# Mutating a nanobody against an archaeal ZPR1-type zinc finger protein

The target is a zinc finger ZPR1-type domain-containing protein from Candidatus Bathyarchaeota archaeon.

Target sequence: MIKADEPGKYLAIKGLKKILVKAKHIIYFCVFPSRGGLSLAESAGEASLGLCPLCRRGDLRLSHAEEDLPGYGRVLLLTYKCEACGYKANDLIPLESRQPASYKAKIESVEDLKVKVVRASSGFIEIPELGVEIKPGPASEGYITNVEGLLVRIEEAASTLKGEGEAKGNLKAFLERLERAMRGDEAFTVIVKDPFGSSALLSEAPGKVEKQLLSREEAERLRRELVGVALEYR

Starting nanobody, numbered sequentially along the chain: QVQLVESGGGLVQPRGSLRLSCAASGFTVRIVRESWYRQAPGKEREMVSTIVEIFNRTNYSDSVKGRFTISRDNAKNTVYLHMNSLKPEDTAVYYCNAYAMFRNPWGQGTQVTVSS

Backbone model:
Amino acid sequence: MIKADEPGKYLAIKGLKKILVKAKHIIYFCVFPSRGGLSLAESAGEASLGLCPLCRRGDLRLSHAEEDLPGYGRVLLLTYKCEACGYKANDLIPLESRQPASYKAKIESVEDLKVKVVRASSGFIEIPELGVEIKPGPASEGYITNVEGLLVRIEEAASTLKGEGEAKGNLKAFLERLERAMRGDEAFTVIVKDPFGSSALLSEAPGKVEKQLLSREEAERLRRELVGVALEYR
Amino acid sequence: QVQLVESGGGLVQPRGSLRLSCAASGFTVRIVRESWYRQAPGKEREMVSTIVEIFNRTNYSDSVKGRFTISRDNAKNTVYLHMNSLKPEDTAVYYCNAYAMFRNPWGQGTQVTVSS
């Protein structure tokens, strides 16, 4: 039997029997390339957002940094924190116009693992060859990483899953396949879709990333999925 | 329960002005960002303007810079789009969008028509 370590943090991994994952994991402000991490010195600020929704007794604080990401535009990086209960979460939102879009990159070499992944909390990610889907959930978070970092996070999430019998074997096979992919020994495709245009794949290599605007129907369908898993309105 | 309601659209002549309003209700934490988007028939929805009032940030698309102004009335929890020097190309349904701690709702839209 496979149990999730945190019921609200699931990752959907196709090919693993009895695993239903709707968790989103948090990558701190992973900004690549990082020359000392997030450049908060140029624009940092902090404000109160009111009562913390988690503990309902502390002040929910928001800090921010503005970054200009080559190939994406200006982005606001957000950190939520409540010191009373220790809650912390991250997101990102664009400061410039972006269209709902789908991005696809074929990862065929170790160099391709450097393709940048910008995921807002509204972002959907698929890796069909590995049977991976990452969908927005109630506590979904944004992050900036690269394909290698995305695979590491998938590995970490999958490693928290426990299984017995056949499920354990399937998980082991998945983790072995993931390890080969991280070494550049297995080709795969990363697909990122965002109904608000906040997520993207970025590469300086011409032609590596294919961008396609989402149709109205597909963007609306994805937005309805967000509402279906959205936080309880109060 | 979280809700955004746009108003103020209508028919206006070229070089005219119009003010759109977006009233927000049901949010339990302060709204971080409000944006206006527009969608003309047969075109993609595009961001027109964004305000992050708590950090004194505003942005505009190149097509509206210098003609449109976004502002916010905190007491009324309402964001405005002041539209001046209107052109036929500004004809679209205008949508309000807000972000508040992972919630990103849309309004139903208000029609703006600039006659030629």

All structures and outcomes here are computed, not measured by experiment.

Trial 1. In the R103L/N104D variant, predicted recognition of the target is poorer than in the starting design, which remains the template (the best design so far). In the binder's CDR3, R103 rests against target Y233 and N104 against target F196, and neither replacement keeps a steady contact. A charged aspartate may be a poor neighbor for a phenylalanine ring, but this trial cannot separate the mutations.

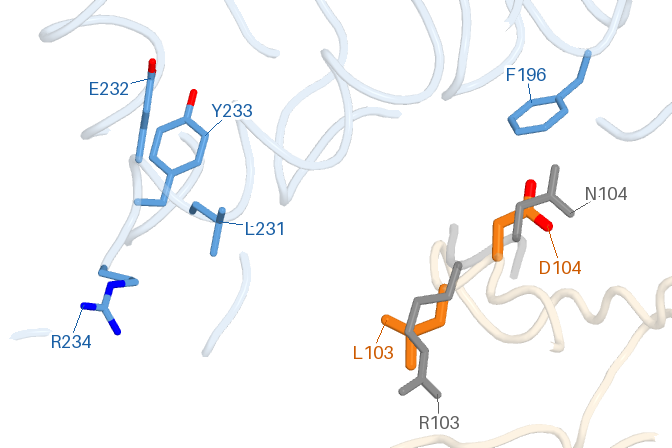
R103L/N104D near target F196 and Y233, with old side chains gray, new ones orange and target residues blue. Each close-up shows one of several predicted models, with close polar atoms joined by dashes; only those that persist from model to model count as bonds in the text.

Trial 2. M101F, also in CDR3, is predicted to enhance affinity and joins the template. The methionine lies against target P53, L60, Y80 and Y87. Phenylalanine keeps these partners, reaches target L54 and Y233, and gains a backbone hydrogen bond to Y80. A broad, rigid ring probably fills this hydrophobic patch better than a flexible chain does.

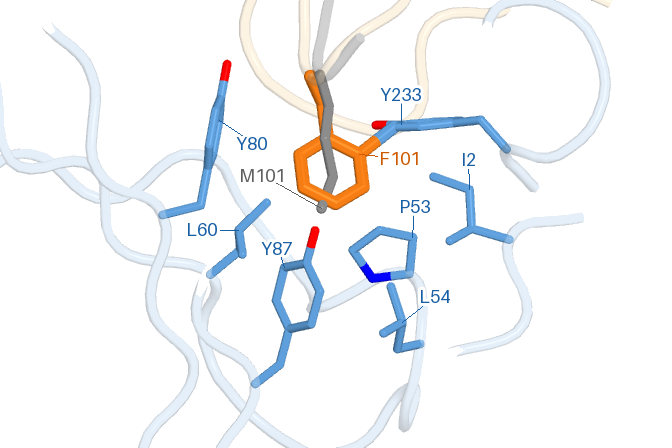
M101F among target P53, L54, L60, Y80, Y87 and Y233.

Trial 3. For V32I/F101M, predicted binding moves downward, and the template stays. In CDR1, isoleucine keeps the valine's contact with target L62 and adds L49 and Y80. Restoring methionine at binder position 101, however, gives up target L54, Y233 and the backbone hydrogen bond. Given trial 2, the reversion is the likely cause, and V32I does not make up for it.

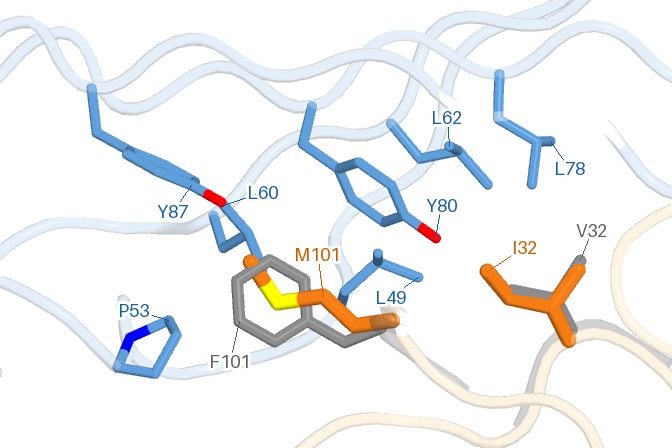
V32I/F101M with target L49, P53, L60, L62, Y80 and Y87.

Trial 4. With T28I/Y99W in place, modelled binding is weaker than for the template, so both are dropped. In CDR1, isoleucine settles against target P53 and Y233, where threonine only grazed the surface. In CDR3, Y99 hydrogen-bonds to target Y80 and D91 and lies against L78 and I93. Tryptophan keeps D91 and I93 and reaches S121, but loses L78 and the bond to Y80. The missing tyrosine hydroxyl is a plausible explanation, although neither mutation is isolated.

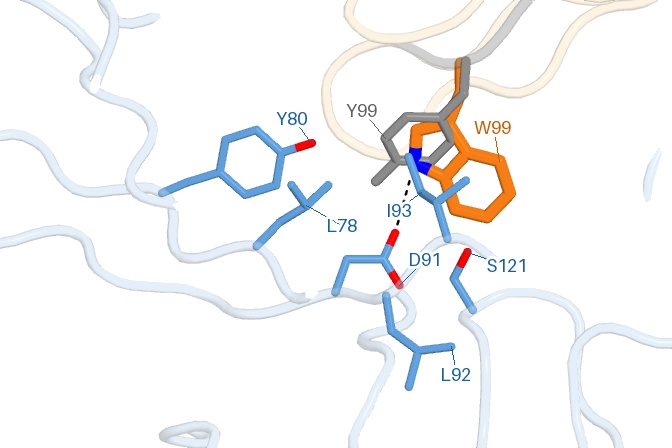
Y99W with target L78, Y80, D91, I93 and S121.

Trial 5. The T28Y variant is expected to bind about as well as the template and is not kept. Tyrosine replaces the threonine's glancing contacts with a hydrogen bond to target R56. A bond at the edge of an interface often earns little, because water can satisfy the same groups.

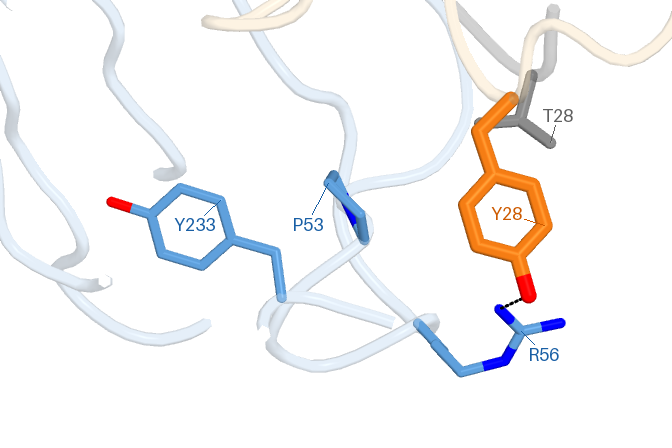
T28Y near target P53, R56 and Y233.

Trial 6. Next is F102Q, which leaves predicted binding about the same and the template unchanged. The CDR3 phenylalanine covers target Y80, A89, N90, D91 and S121, whereas glutamine only brushes Y87, P138 and A139. Binder F101 also loses its backbone hydrogen bond. New contacts of binder I54 with target A47 and binder Y99 with target Y80 may compensate, but the contacts do not clearly explain this tolerance.

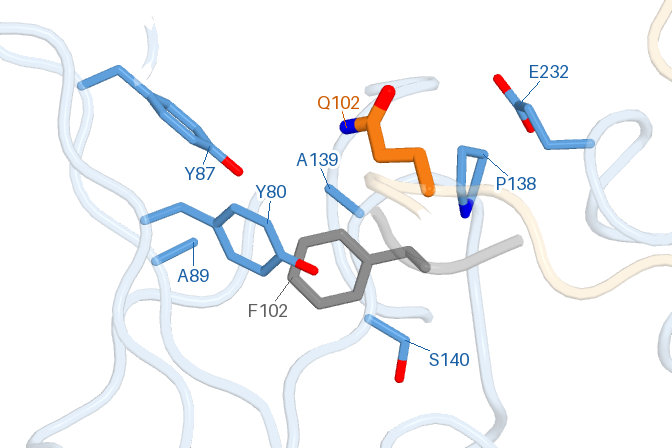
F102Q near target Y80, Y87, A89, P138 and A139.

Trial 7. In the F101G variant, predicted recognition is far poorer than in the template, and the mutation is discarded. Glycine has no side chain to offer target P53, L54, L60 or Y87 and makes only marginal contact with Y80. Binder V29 also comes away from target L49. Phenylalanine, methionine and glycine fall in that order, suggesting that filling this patch matters greatly.

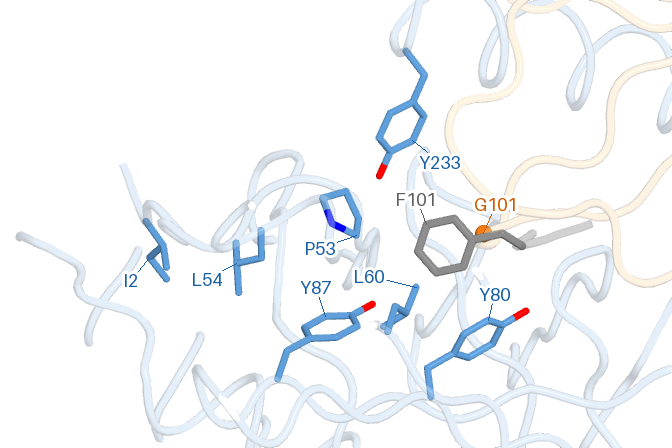
F101G with target P53, L54, L60, Y80, Y87 and Y233.

Trial 8. R103I is affinity-neutral in the prediction and is not carried forward. In the current template the arginine leans on A230 in a target helix, while isoleucine finds no steady partner. That contact appears dispensable, which points tentatively to N104D as the cause of the loss in trial 1.

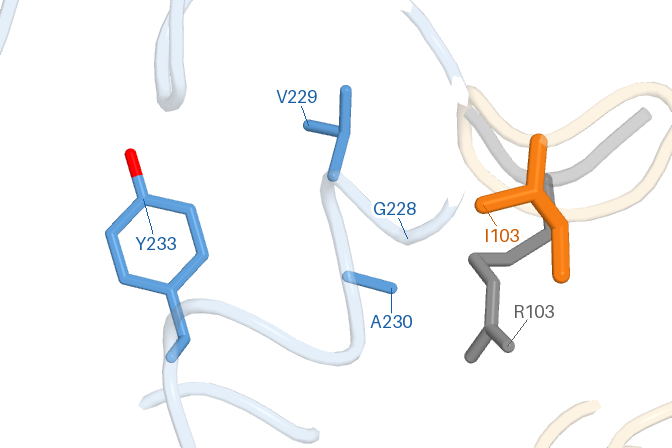
R103I near target V229, A230 and Y233.

Trial 9. For F102N, computed binding goes down, so the template stays. Asparagine abandons the ring's contacts around target Y80 and D91 and rests on A139 instead. Glutamine lost the same contacts without penalty, so their loss cannot be the whole explanation. Side-chain length may matter, but the contacts do not settle it.

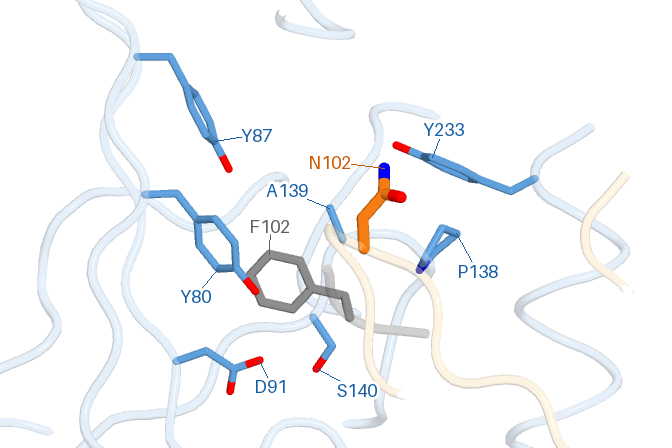
F102N near target Y80, D91 and A139.

Trial 10. With V29G/F102S in place, predicted binding is far weaker than for the template, and both are dropped. Glycine removes the CDR1 valine's contacts with target L49 and P53, and serine trades the phenylalanine's contacts for a faint touch on target P138. The binder shifts, and its R30 loses a backbone-to-backbone hydrogen bond with target L49. Shrinking both side chains probably loosens the seating of the loops, though the share of each is unknown.

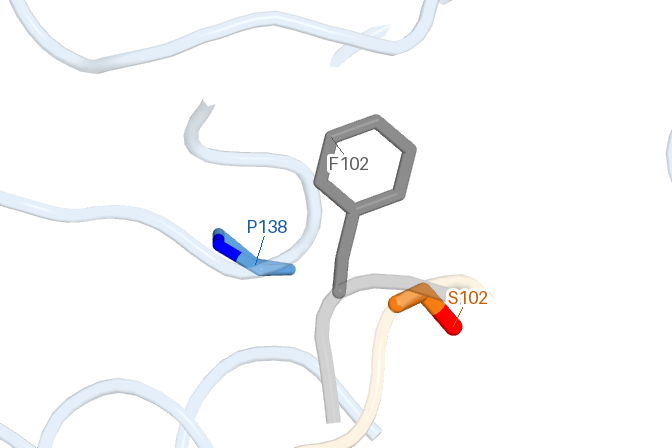
F102S near target P138, with the old binder superimposed on the new pose.

Trial 11. The I54V/F101K variant is expected to bind far more loosely than the template and is set aside. In CDR2, valine rests on target A47, which isoleucine only skimmed. Lysine leaves the hydrophobic patch and hydrogen-bonds to the backbone of target S140. Binder V29 loses target P53, and binder Y99 loses target L78 and its bond to Y80. Burying a charge is costly, so F101K is the likelier cause, in line with trial 7.

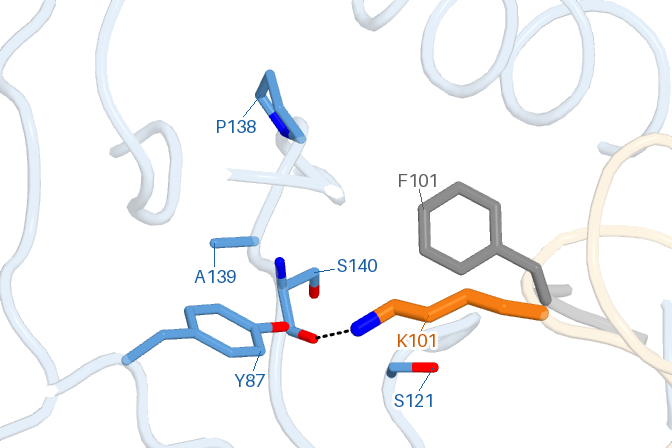
F101K near target Y87, A139 and S140, with the old binder superimposed on the new pose.

Trial 12. Consider V29L/F55I, which is predicted to help binding and becomes part of the template. The longer leucine keeps target L49 and P53 and extends to G50 and L60, joining the patch that binder F101 occupies. In CDR2, isoleucine keeps target L76 and exchanges H64 for L95. The gain comes even though binder V32 loses target L62, and binder F101 loses target L54 and its backbone hydrogen bond. A better hydrophobic fit is a reasonable inference, but neither mutation can be credited alone.

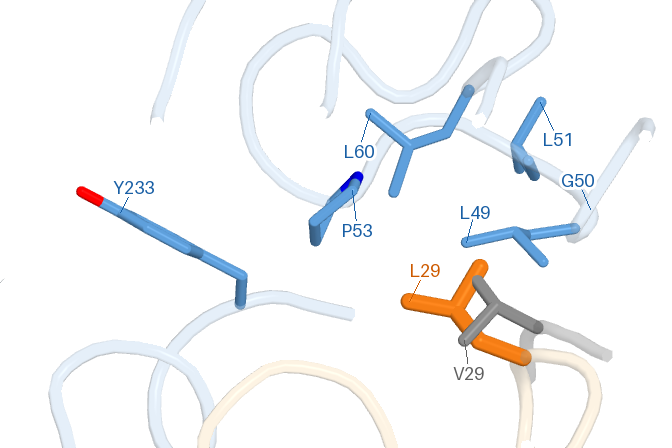
V29L with target L49, G50, P53 and L60.

Trial 13. In the R30K variant, modelled recognition about equals that of the template, which is retained. Both CDR1 residues lie against L49 in a target strand and make the same backbone-to-backbone hydrogen bond with it. Main-chain atoms form this bond, which probably explains why a similar long, basic side chain serves equally well.

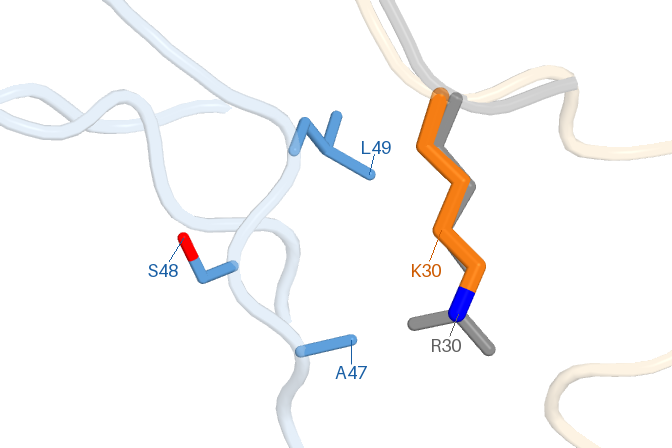
R30K beside target A47, S48 and L49.

Trial 14. R103M is predicted to be affinity-neutral and is not adopted. Like isoleucine, methionine gives up target A230 and finds no lasting replacement. Elsewhere, framework E44 of the binder gains packing and a hydrogen bond with target R216, without net benefit. The side chain at binder position 103 again seems to contribute little.

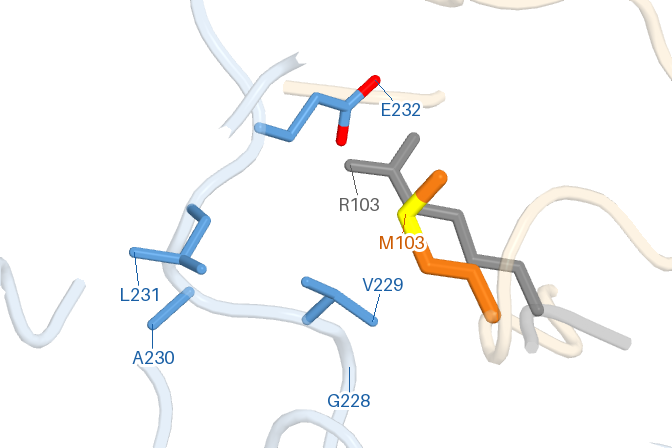
R103M near target V229, A230 and L231.

Trial 15. For N104L, the predicted direction of binding is downward, and the template stays. Leucine loses the asparagine's contact with target F196 and makes no steady one of its own. The binder shifts and gains some contacts, but its M47, Y99 and F102 come away from target S97, L78 and Y80, respectively. Hydrophobicity alone is evidently not enough here.

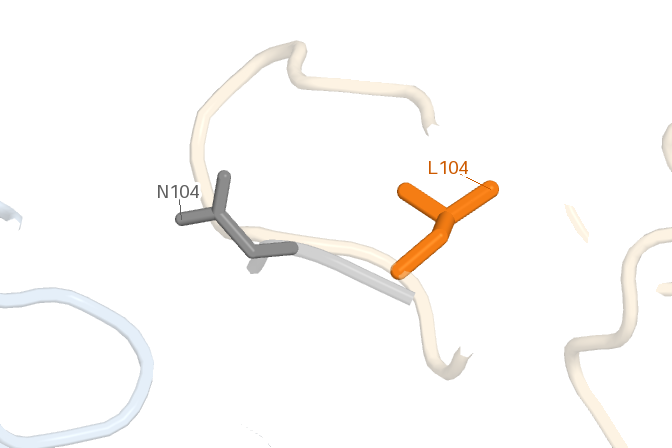
N104L, with the old binder superimposed on the new pose and no target residue close enough to draw.

Trial 16. With N104Y in place, predicted binding is stronger than for the template, and the mutation is kept. Tyrosine retains target F196, adds packing with S122 and L226, and hydrogen-bonds to S121 and the backbone of S122. Binder Y37 also gains target F196, and binder V32 regains target L62. A ring with a polar tip probably suits this mixed site because it covers hydrophobic surface while reaching the serines, a combination that aspartate and leucine cannot offer.

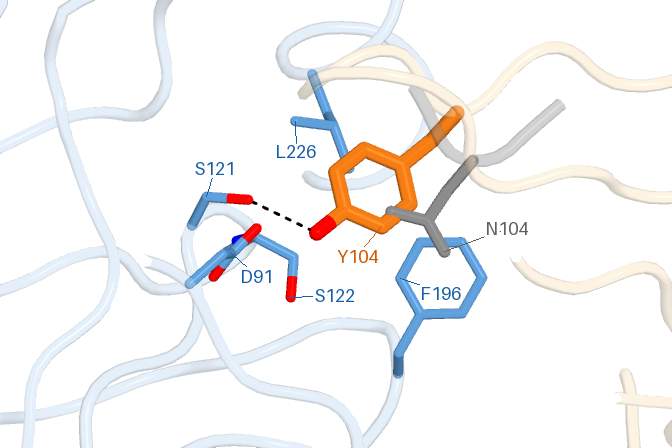
N104Y with target S121, S122, F196 and L226.

The best design carries V29L/F55I/M101F/N104Y. It is predicted to bind far better than the starting nanobody, and its interface is modelled with confidence.

Final sequence: QVQLVESGGGLVQPRGSLRLSCAASGFTLRIVRESWYRQAPGKEREMVSTIVEIINRTNYSDSVKGRFTISRDNAKNTVYLHMNSLKPEDTAVYYCNAYAFFRYPWGQGTQVTVSS

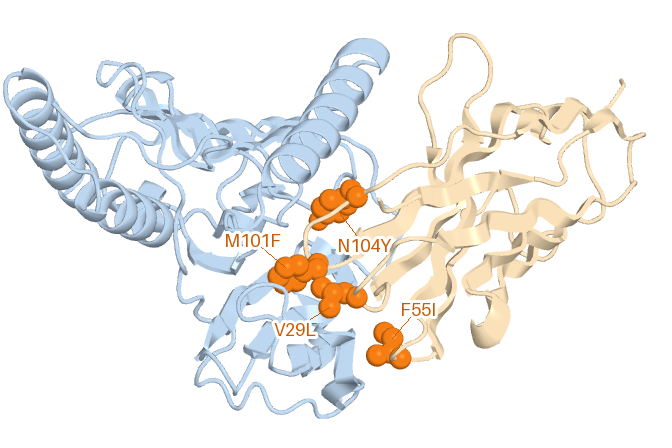
The final complex, with the target pale blue, the binder pale orange and the mutated side chains as orange spheres.

The predictions favor a binder that fills the target's hydrophobic patch at P53, L60, Y80 and Y87. Phenylalanine is the best residue tried at binder position 101, with leucine at 29 covering the adjoining target L49 and G50. They also favor tyrosine at binder position 104, bridging target F196, L226, S121 and S122, and keeping binder Y99 for its hydrogen bonds to target Y80 and D91. Isoleucine at binder position 55 fits against target L76 and L95, though its benefit is seen only together with V29L.

The backbone bond from binder position 30 to target L49 persists with arginine or lysine. Binder position 102 accepts phenylalanine or glutamine, while the single mutations at 28 and 103 offer little. The predictions argue against glycine at binder position 101, asparagine at 102 and leucine at 104. On the less certain evidence of paired mutations, they also discourage lysine at 101, tryptophan at 99, aspartate at 104 and shrinking 29 and 102 together.